An aspartate stood out in one surface loop of the target, a bacterial type-4 uracil-DNA glycosylase: a negative charge with lysines close by on the same stretch of chain. Helices bearing both charged and nonpolar side chains made up much of the surrounding site, and a 94-residue minibinder was modelled against it. Every structure and every change in binding described here was computed, not measured.

Target sequence: MVQHEKIPLETLYDQASRCRGCELWQGRTNLVFGVGNPHADVLIVGEAPGEQEDLRGEPFVGRAGQLLNEMLGYAGLKREDIYIANVLKCRPPGNRNPQAPEIQACSYFLREQTRTIDPKYIVTLGNFAMKFILKTDKGITKMRGQVHQAGRFQVFPVYHPAYVLRNGSQRPVLQADFERLGQLLNG

Starting binder: EEVDFADFVIPLNGTMLFFYRRGDDEYEVTATDGDDNKYELDVRVRRDGDDVEITVDVKGRRIEVRVRDGEDRIVTIRADDTEVEIQVDDDFFQ

Each step applied one or more mutations to the template, meaning the best design so far, which at first was the starting binder.

Step 1 introduced V3I/I10V/T30S. The binder's Val3, in a loop, lay against the target's Thr136, Met143 and His148. Ile10 in strand 1 had no lasting contact with the target, and Thr30 in strand 3 hydrogen-bonded to the target's Asp137. Predicted binding was essentially unchanged, and the mutations were not kept. Ile3 touched only Met143, Val10 stayed out of contact, and Ser30 preserved the bond to Asp137, presumably because serine also offers a hydroxyl. Elsewhere, the binder's Asp89 lost its salt bridge to the target's Arg111.

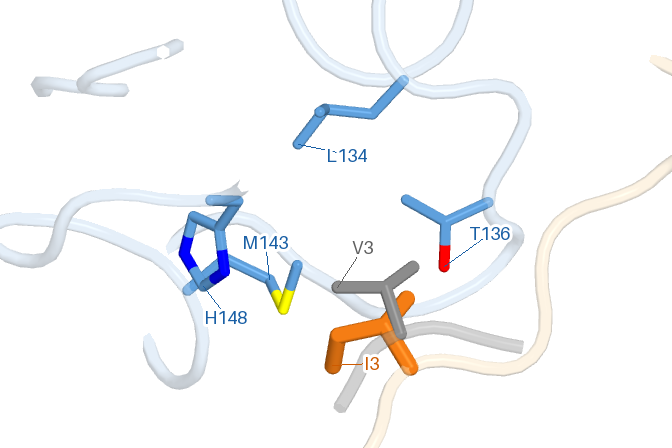
V3I, with the old side chain in gray, the new one in orange, and the target's Leu134, Thr136, Met143 and His148 in blue. Throughout, dashed lines are the polar contacts of just the one model drawn; the description keeps to bonds found in a majority of the models.

Step 2, N13L/F92E/F93M, changed three loop residues. Asn13 had hydrogen-bonded to the target's Gln99. In the binder's tail, Phe92 had rested on the target's Arg111, and Phe93 on its Ile122, Ile133 and Phe153. The combination was predicted to weaken binding greatly, and no reliable bound arrangement emerged. Taking aromatic rings away from a partly nonpolar surface was a plausible cause, but so was removing the amide at position 13.

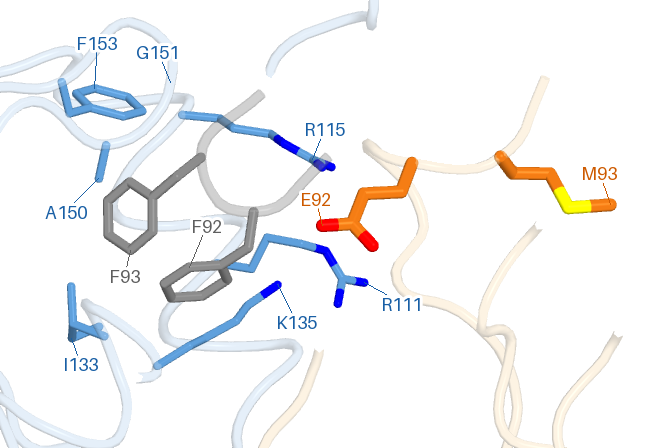
F92E and F93M overlaid on the template's pose, near the target's Arg111, Arg115, Ile133 and Phe153.

Step 3 made the single mutation T32Y in strand 3, where threonine had formed a hydrogen bond with the target's Lys131. This was predicted to weaken binding severely, leaving the binder's placement uncertain. Tyrosine also carries a hydroxyl, but at the far end of a large ring, so it probably could not fit the space or reproduce the short reach to the lysine.

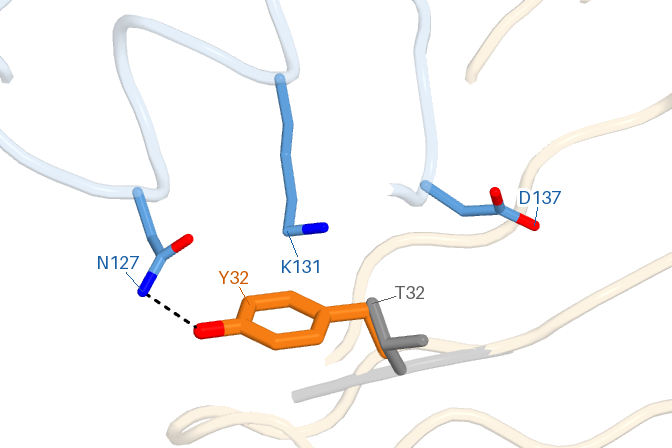
T32Y beside the target's Asn127, Lys131 and Asp137.

In step 4, A6E replaced a loop alanine that sat against the target's Lys135 and shared a backbone-to-backbone hydrogen bond with it. A large weakening of binding was predicted, and the complex could not be modelled with confidence. Although glutamate beside lysine looks attractive by charge, the close approach of the backbones may have left room for only a small side chain.

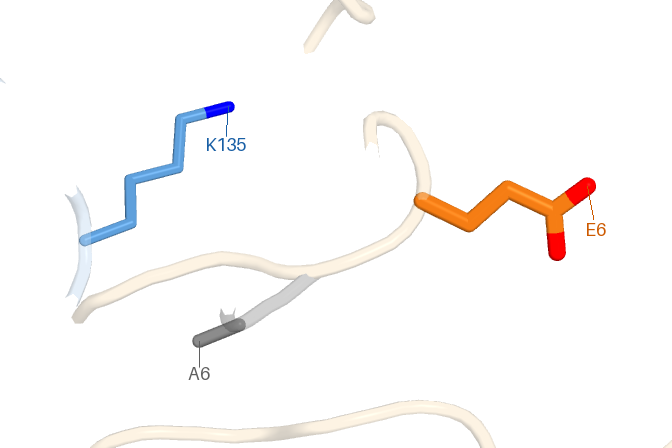
A6E placed on the template's pose, next to the target's Lys135.

Step 5 tested F18I in strand 2. The phenylalanine had spread across the target's Lys131, Lys135, Thr136 and Asp137. Isoleucine was predicted to weaken binding sharply, with no dependable contacts to inspect. A flat ring can lie along the hydrocarbon portions of lysines and other polar residues, and a shorter, branched side chain likely could not cover the same surface.

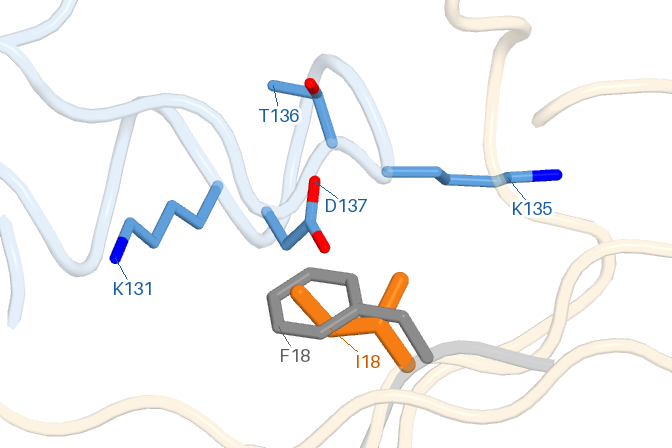
F18I superimposed on the template's pose, with the target's Lys131, Lys135, Thr136 and Asp137.

Step 6 moved along the same strand with Y20N. Tyr20 had leaned on the target's Asp137 and hydrogen-bonded to both its side chain and its backbone. The prediction was for much weaker binding, without a well-defined complex. Asparagine can form hydrogen bonds, but it was probably too short to reach these partners, and it had no ring to lay against the loop.

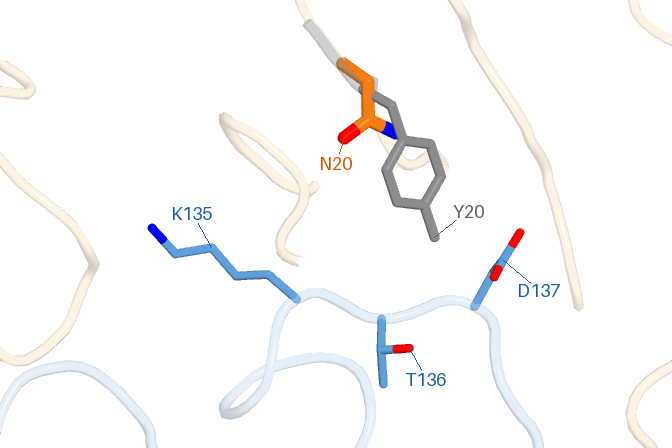
Y20N facing the target's Lys135, Thr136 and Asp137.

Step 7 combined P11V/I86M/F92V. Pro11 in strand 1 had contacted the target's Ala100 and Ile103, Ile86 in strand 8 its Gln104, and Phe92 its Arg111, all on helical parts of the site. Together the mutations were predicted to weaken binding markedly, and the binder found no convincing position. All the replacements were nonpolar, which suggested that shape mattered as well as hydrophobicity, though no one mutation could be blamed.

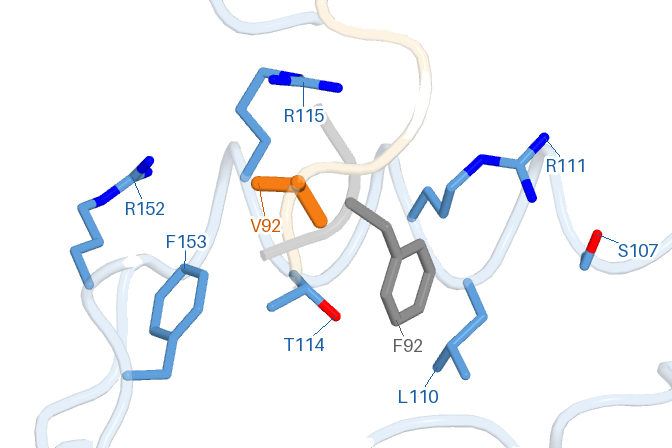
F92V among the target's Leu110, Arg111, Thr114, Arg115 and Phe153.

Step 8, F18D/F92Y/F93H, exchanged three phenylalanines for more polar residues. Phe18 had covered the target's Lys131 and the Asp137 loop, Phe92 had met its Arg111, and Phe93 had occupied its nonpolar patch around Ile133. Binding was predicted to weaken greatly, and the new contacts could not be assigned. Burying polar groups costs favorable interactions with water, and the binder's new Asp18 may also have been repelled by Asp137.

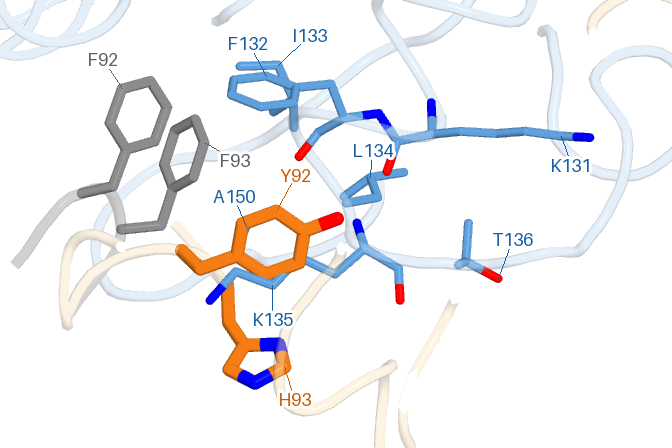
F92Y and F93H laid over the template's pose, with the target's Lys131 through Thr136 and Ala150.

Step 9 applied F18D/Y20R/D89Q. Phe18 and Tyr20 had both contacted the target's Asp137, while Asp89 in the tail had paired with its Arg111. This set was predicted to weaken binding heavily and gave no trustworthy structure. Arginine might in principle have paired with Asp137, but any such gain apparently did not offset the loss of the rings and of the tail's salt bridge.

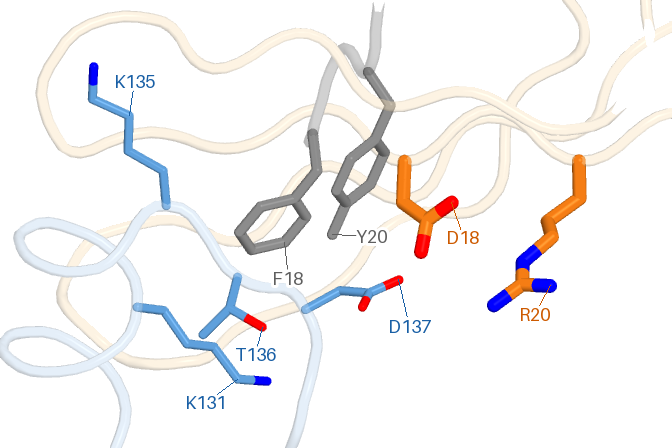
F18D and Y20R mapped onto the template's pose, opposite the target's Lys131, Lys135, Thr136 and Asp137.

Step 10, Y20F, removed only the hydroxyl through which the binder's tyrosine had bonded to the target's Asp137. The mutation was predicted to weaken binding drastically, and the binding geometry became uncertain. Because the ring remained, the missing hydrogen bonding was the likeliest explanation. Read alongside Y20N, this implied that the position needed a polar group held at the distance a ring provides.

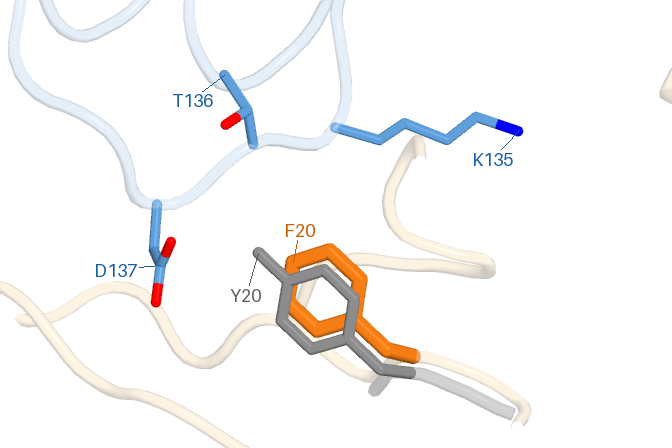
Y20F set on the template's pose, by the target's Lys135, Thr136 and Asp137.

Step 11 brought in V3H/A6K/Q87K. Val3 had nestled against the target's Thr136, Met143 and His148, Ala6 had adjoined its Lys135, and Gln87 in strand 8 had only grazed its Gln104. Predicted binding weakened by a wide margin, with no credible placement of the binder. Lysine at position 6 could have crowded or repelled Lys135. Crowding would also fit A6E, but here the other mutations may have contributed.

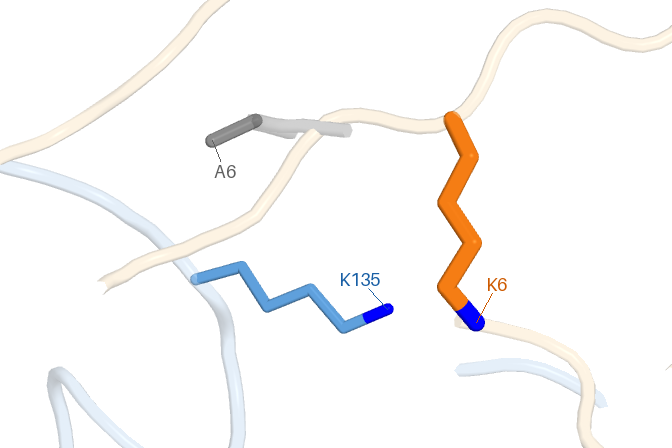
A6K overlaid on the template's pose, beside the target's Lys135.

Step 12 was G34E/D36G/F92I. In a binder loop, the Gly34 backbone and Asp36 had both hydrogen-bonded to the target's Asn127, and Asp36 had formed a salt bridge with its Lys131. Phe92 had lain on the target's Arg111. The mutations were predicted to weaken binding, though less steeply than those of step 11. No clear interface was obtained, so the lost carboxylate, a changed loop shape and the missing ring all remained possible causes.

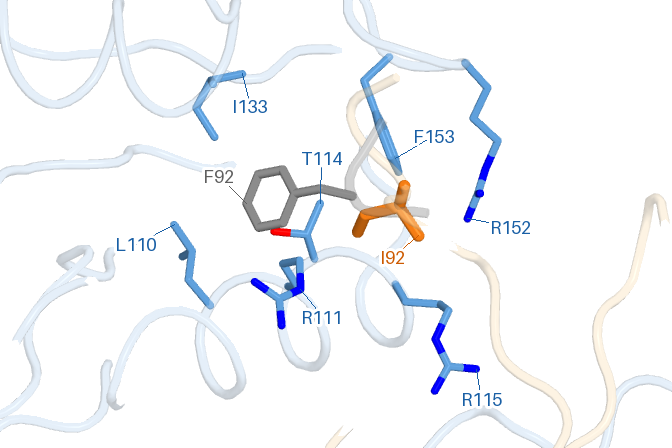
F92I with the target's Leu110, Arg111, Thr114, Ile133 and Phe153.

Step 13, D36S/D89P/D91E, altered three loop aspartates. Asp36 had engaged the target's Asn127 and Lys131, Asp89 its Arg111, and the Asp91 backbone its Arg115. Weaker binding was predicted, and the binder's position was left unresolved. Removing negative charges that faced basic residues probably cost some attraction, and proline may have restricted the tail.

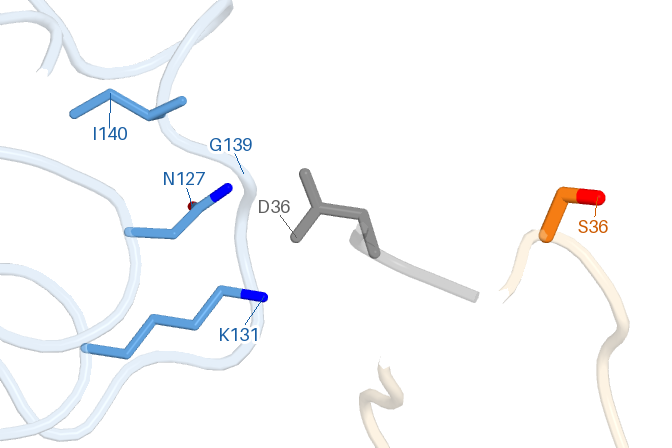
D36S shown on the template's pose, near the target's Asn127, Lys131, Gly139 and Ile140.

Step 14 made the mutation V84F in strand 8, where valine had touched the target's Pro101. It was predicted to strengthen binding greatly, and this variant became the template. Phe84 reached the target's Ala100 and Gln104 as well as Pro101, so the larger ring likely covered helical surface that valine had left exposed. Other contacts shifted too. The binder's Phe5 gained the target's Thr136, Pro11 traded packing against Ala100 for packing against the target's Phe128, and Asp91 made a backbone hydrogen bond with the target's Arg152. The binder's Asn13 and Asp89 lost their respective links to Gln99 and Arg111.

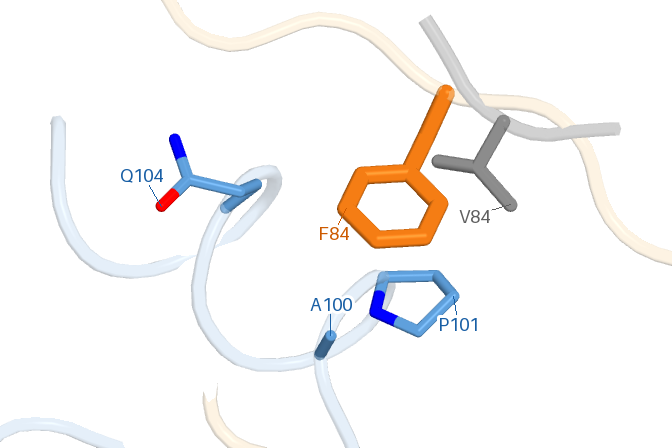
V84F alongside the target's Ala100, Pro101 and Gln104.

Step 15 added P11T/Y20V/F92I to the V84F template. There, Pro11 had touched the target's Ile103 and Phe128 and shared a backbone hydrogen bond with its Ala100. Tyr20 had bonded to the target's Asp137, and Phe92 had contacted its Arg111, Thr114 and Phe153. The additions were predicted to weaken binding severely, and no reliable complex remained. Loss of the tyrosine could have sufficed, judging from steps 6 and 10, although its share was not isolated here.

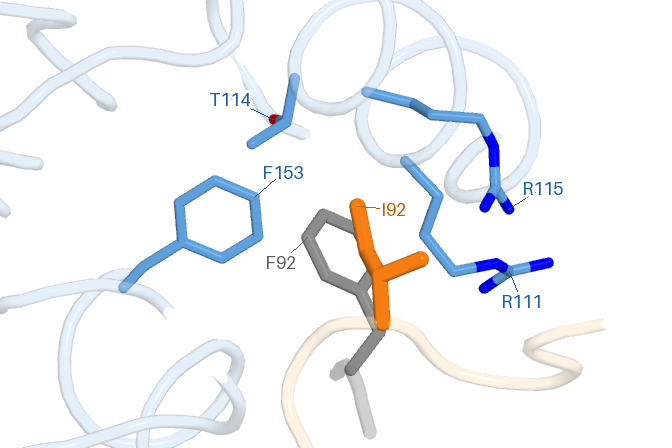
F92I next to the target's Arg111, Thr114, Arg115 and Phe153.

Step 16 tried F5H/E83T/E85Q on the same template. Phe5, in a loop, had rested against the target's Leu134 and Thr136. In strand 8, Glu83 had made no persistent contact and Glu85 had just brushed the target's Gln104. The trio was predicted to strengthen binding and was carried forward with V84F. His5 still lay against Leu134 and now hydrogen-bonded to the target's backbone at Leu134 and Gln149, while Thr83 and Gln85 remained as peripheral as their predecessors. Histidine plausibly suited a spot offering both nonpolar surface and backbone partners, but removing the glutamates' charges may also have helped.

Elsewhere, the binder's Val3 picked up contacts with the target's Thr136 and His148, and Asp91 exchanged its backbone bond to Arg152 for a salt bridge with the target's Arg115. The binder's Glu1 parted from the target's Lys142, as did Phe92 from Arg111.

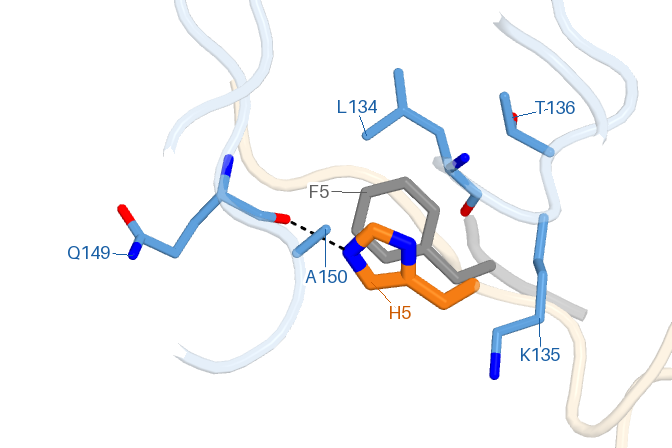
F5H amid the target's Leu134, Lys135, Thr136, Gln149 and Ala150.

Step 17 introduced H5R/N13D/F92I. In the template, His5 had bonded to the target's backbone at Leu134 and Gln149, Asn13 to its Gln99, and Phe92 had fitted against its Thr114, Ile122, Ala150 and Phe153. Binding was predicted to weaken greatly. The binder adopted a different pose, in which Arg5 only skimmed the target's Gln104, Asp13 paired with its Arg18, and Ile92 met its Arg111, Arg115 and Phe153. The new salt bridge thus belonged to a rearranged interface, and the cause of the move could not be traced to one mutation.

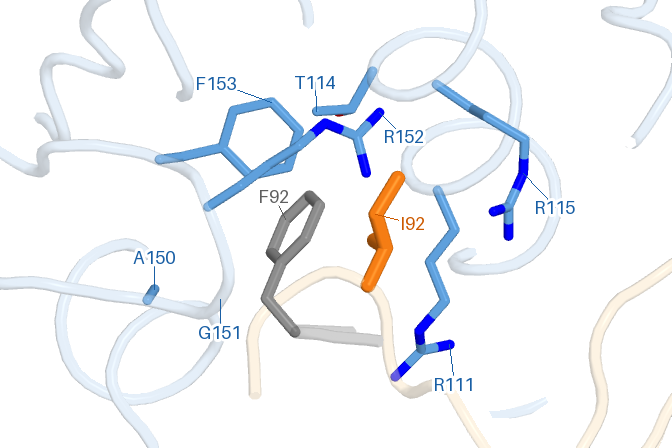
F92I near the target's Arg111, Thr114, Arg115, Ala150 and Phe153.

The best design overall came from step 16. It carried F5H/E83T/V84F/E85Q, had a confidently modelled interface, and was predicted to bind far more strongly than the starting binder.

Final binder: EEVDHADFVIPLNGTMLFFYRRGDDEYEVTATDGDDNKYELDVRVRRDGDDVEITVDVKGRRIEVRVRDGEDRIVTIRADDTTFQIQVDDDFFQ

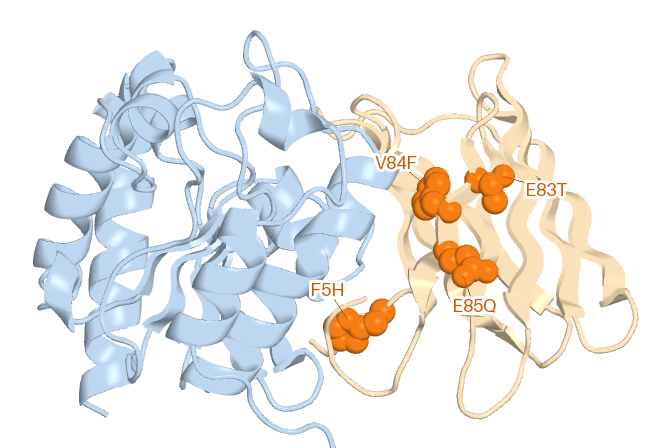
The final complex, with the target in pale blue, the binder in pale orange, and the side chains changed by F5H/E83T/V84F/E85Q as orange spheres.

The predictions favored a binder that fitted closely around the target's Lys131 and its loop from Lys135 to Asp137. Single mutations supported a small residue at binder position 6, a flat nonpolar ring at 18, tyrosine with its hydroxyl at 20, and a short hydrogen-bonding side chain at 32. They also supported an aromatic ring at 84, over the target's Ala100, Pro101 and Gln104. Less direct evidence, from combined mutations, favored histidine at binder position 5 with neutral residues at 83 and 85, acidic residues at 36 and 89 facing the target's positive charges, and phenylalanines at 92 and 93. Serine appeared to serve as well as threonine at 30. The changes to avoid, by these predictions, were adding bulk or charge at 6, enlarging 32, replacing the rings at 18, 92 or 93, and giving up the reach or the hydroxyl of Tyr20.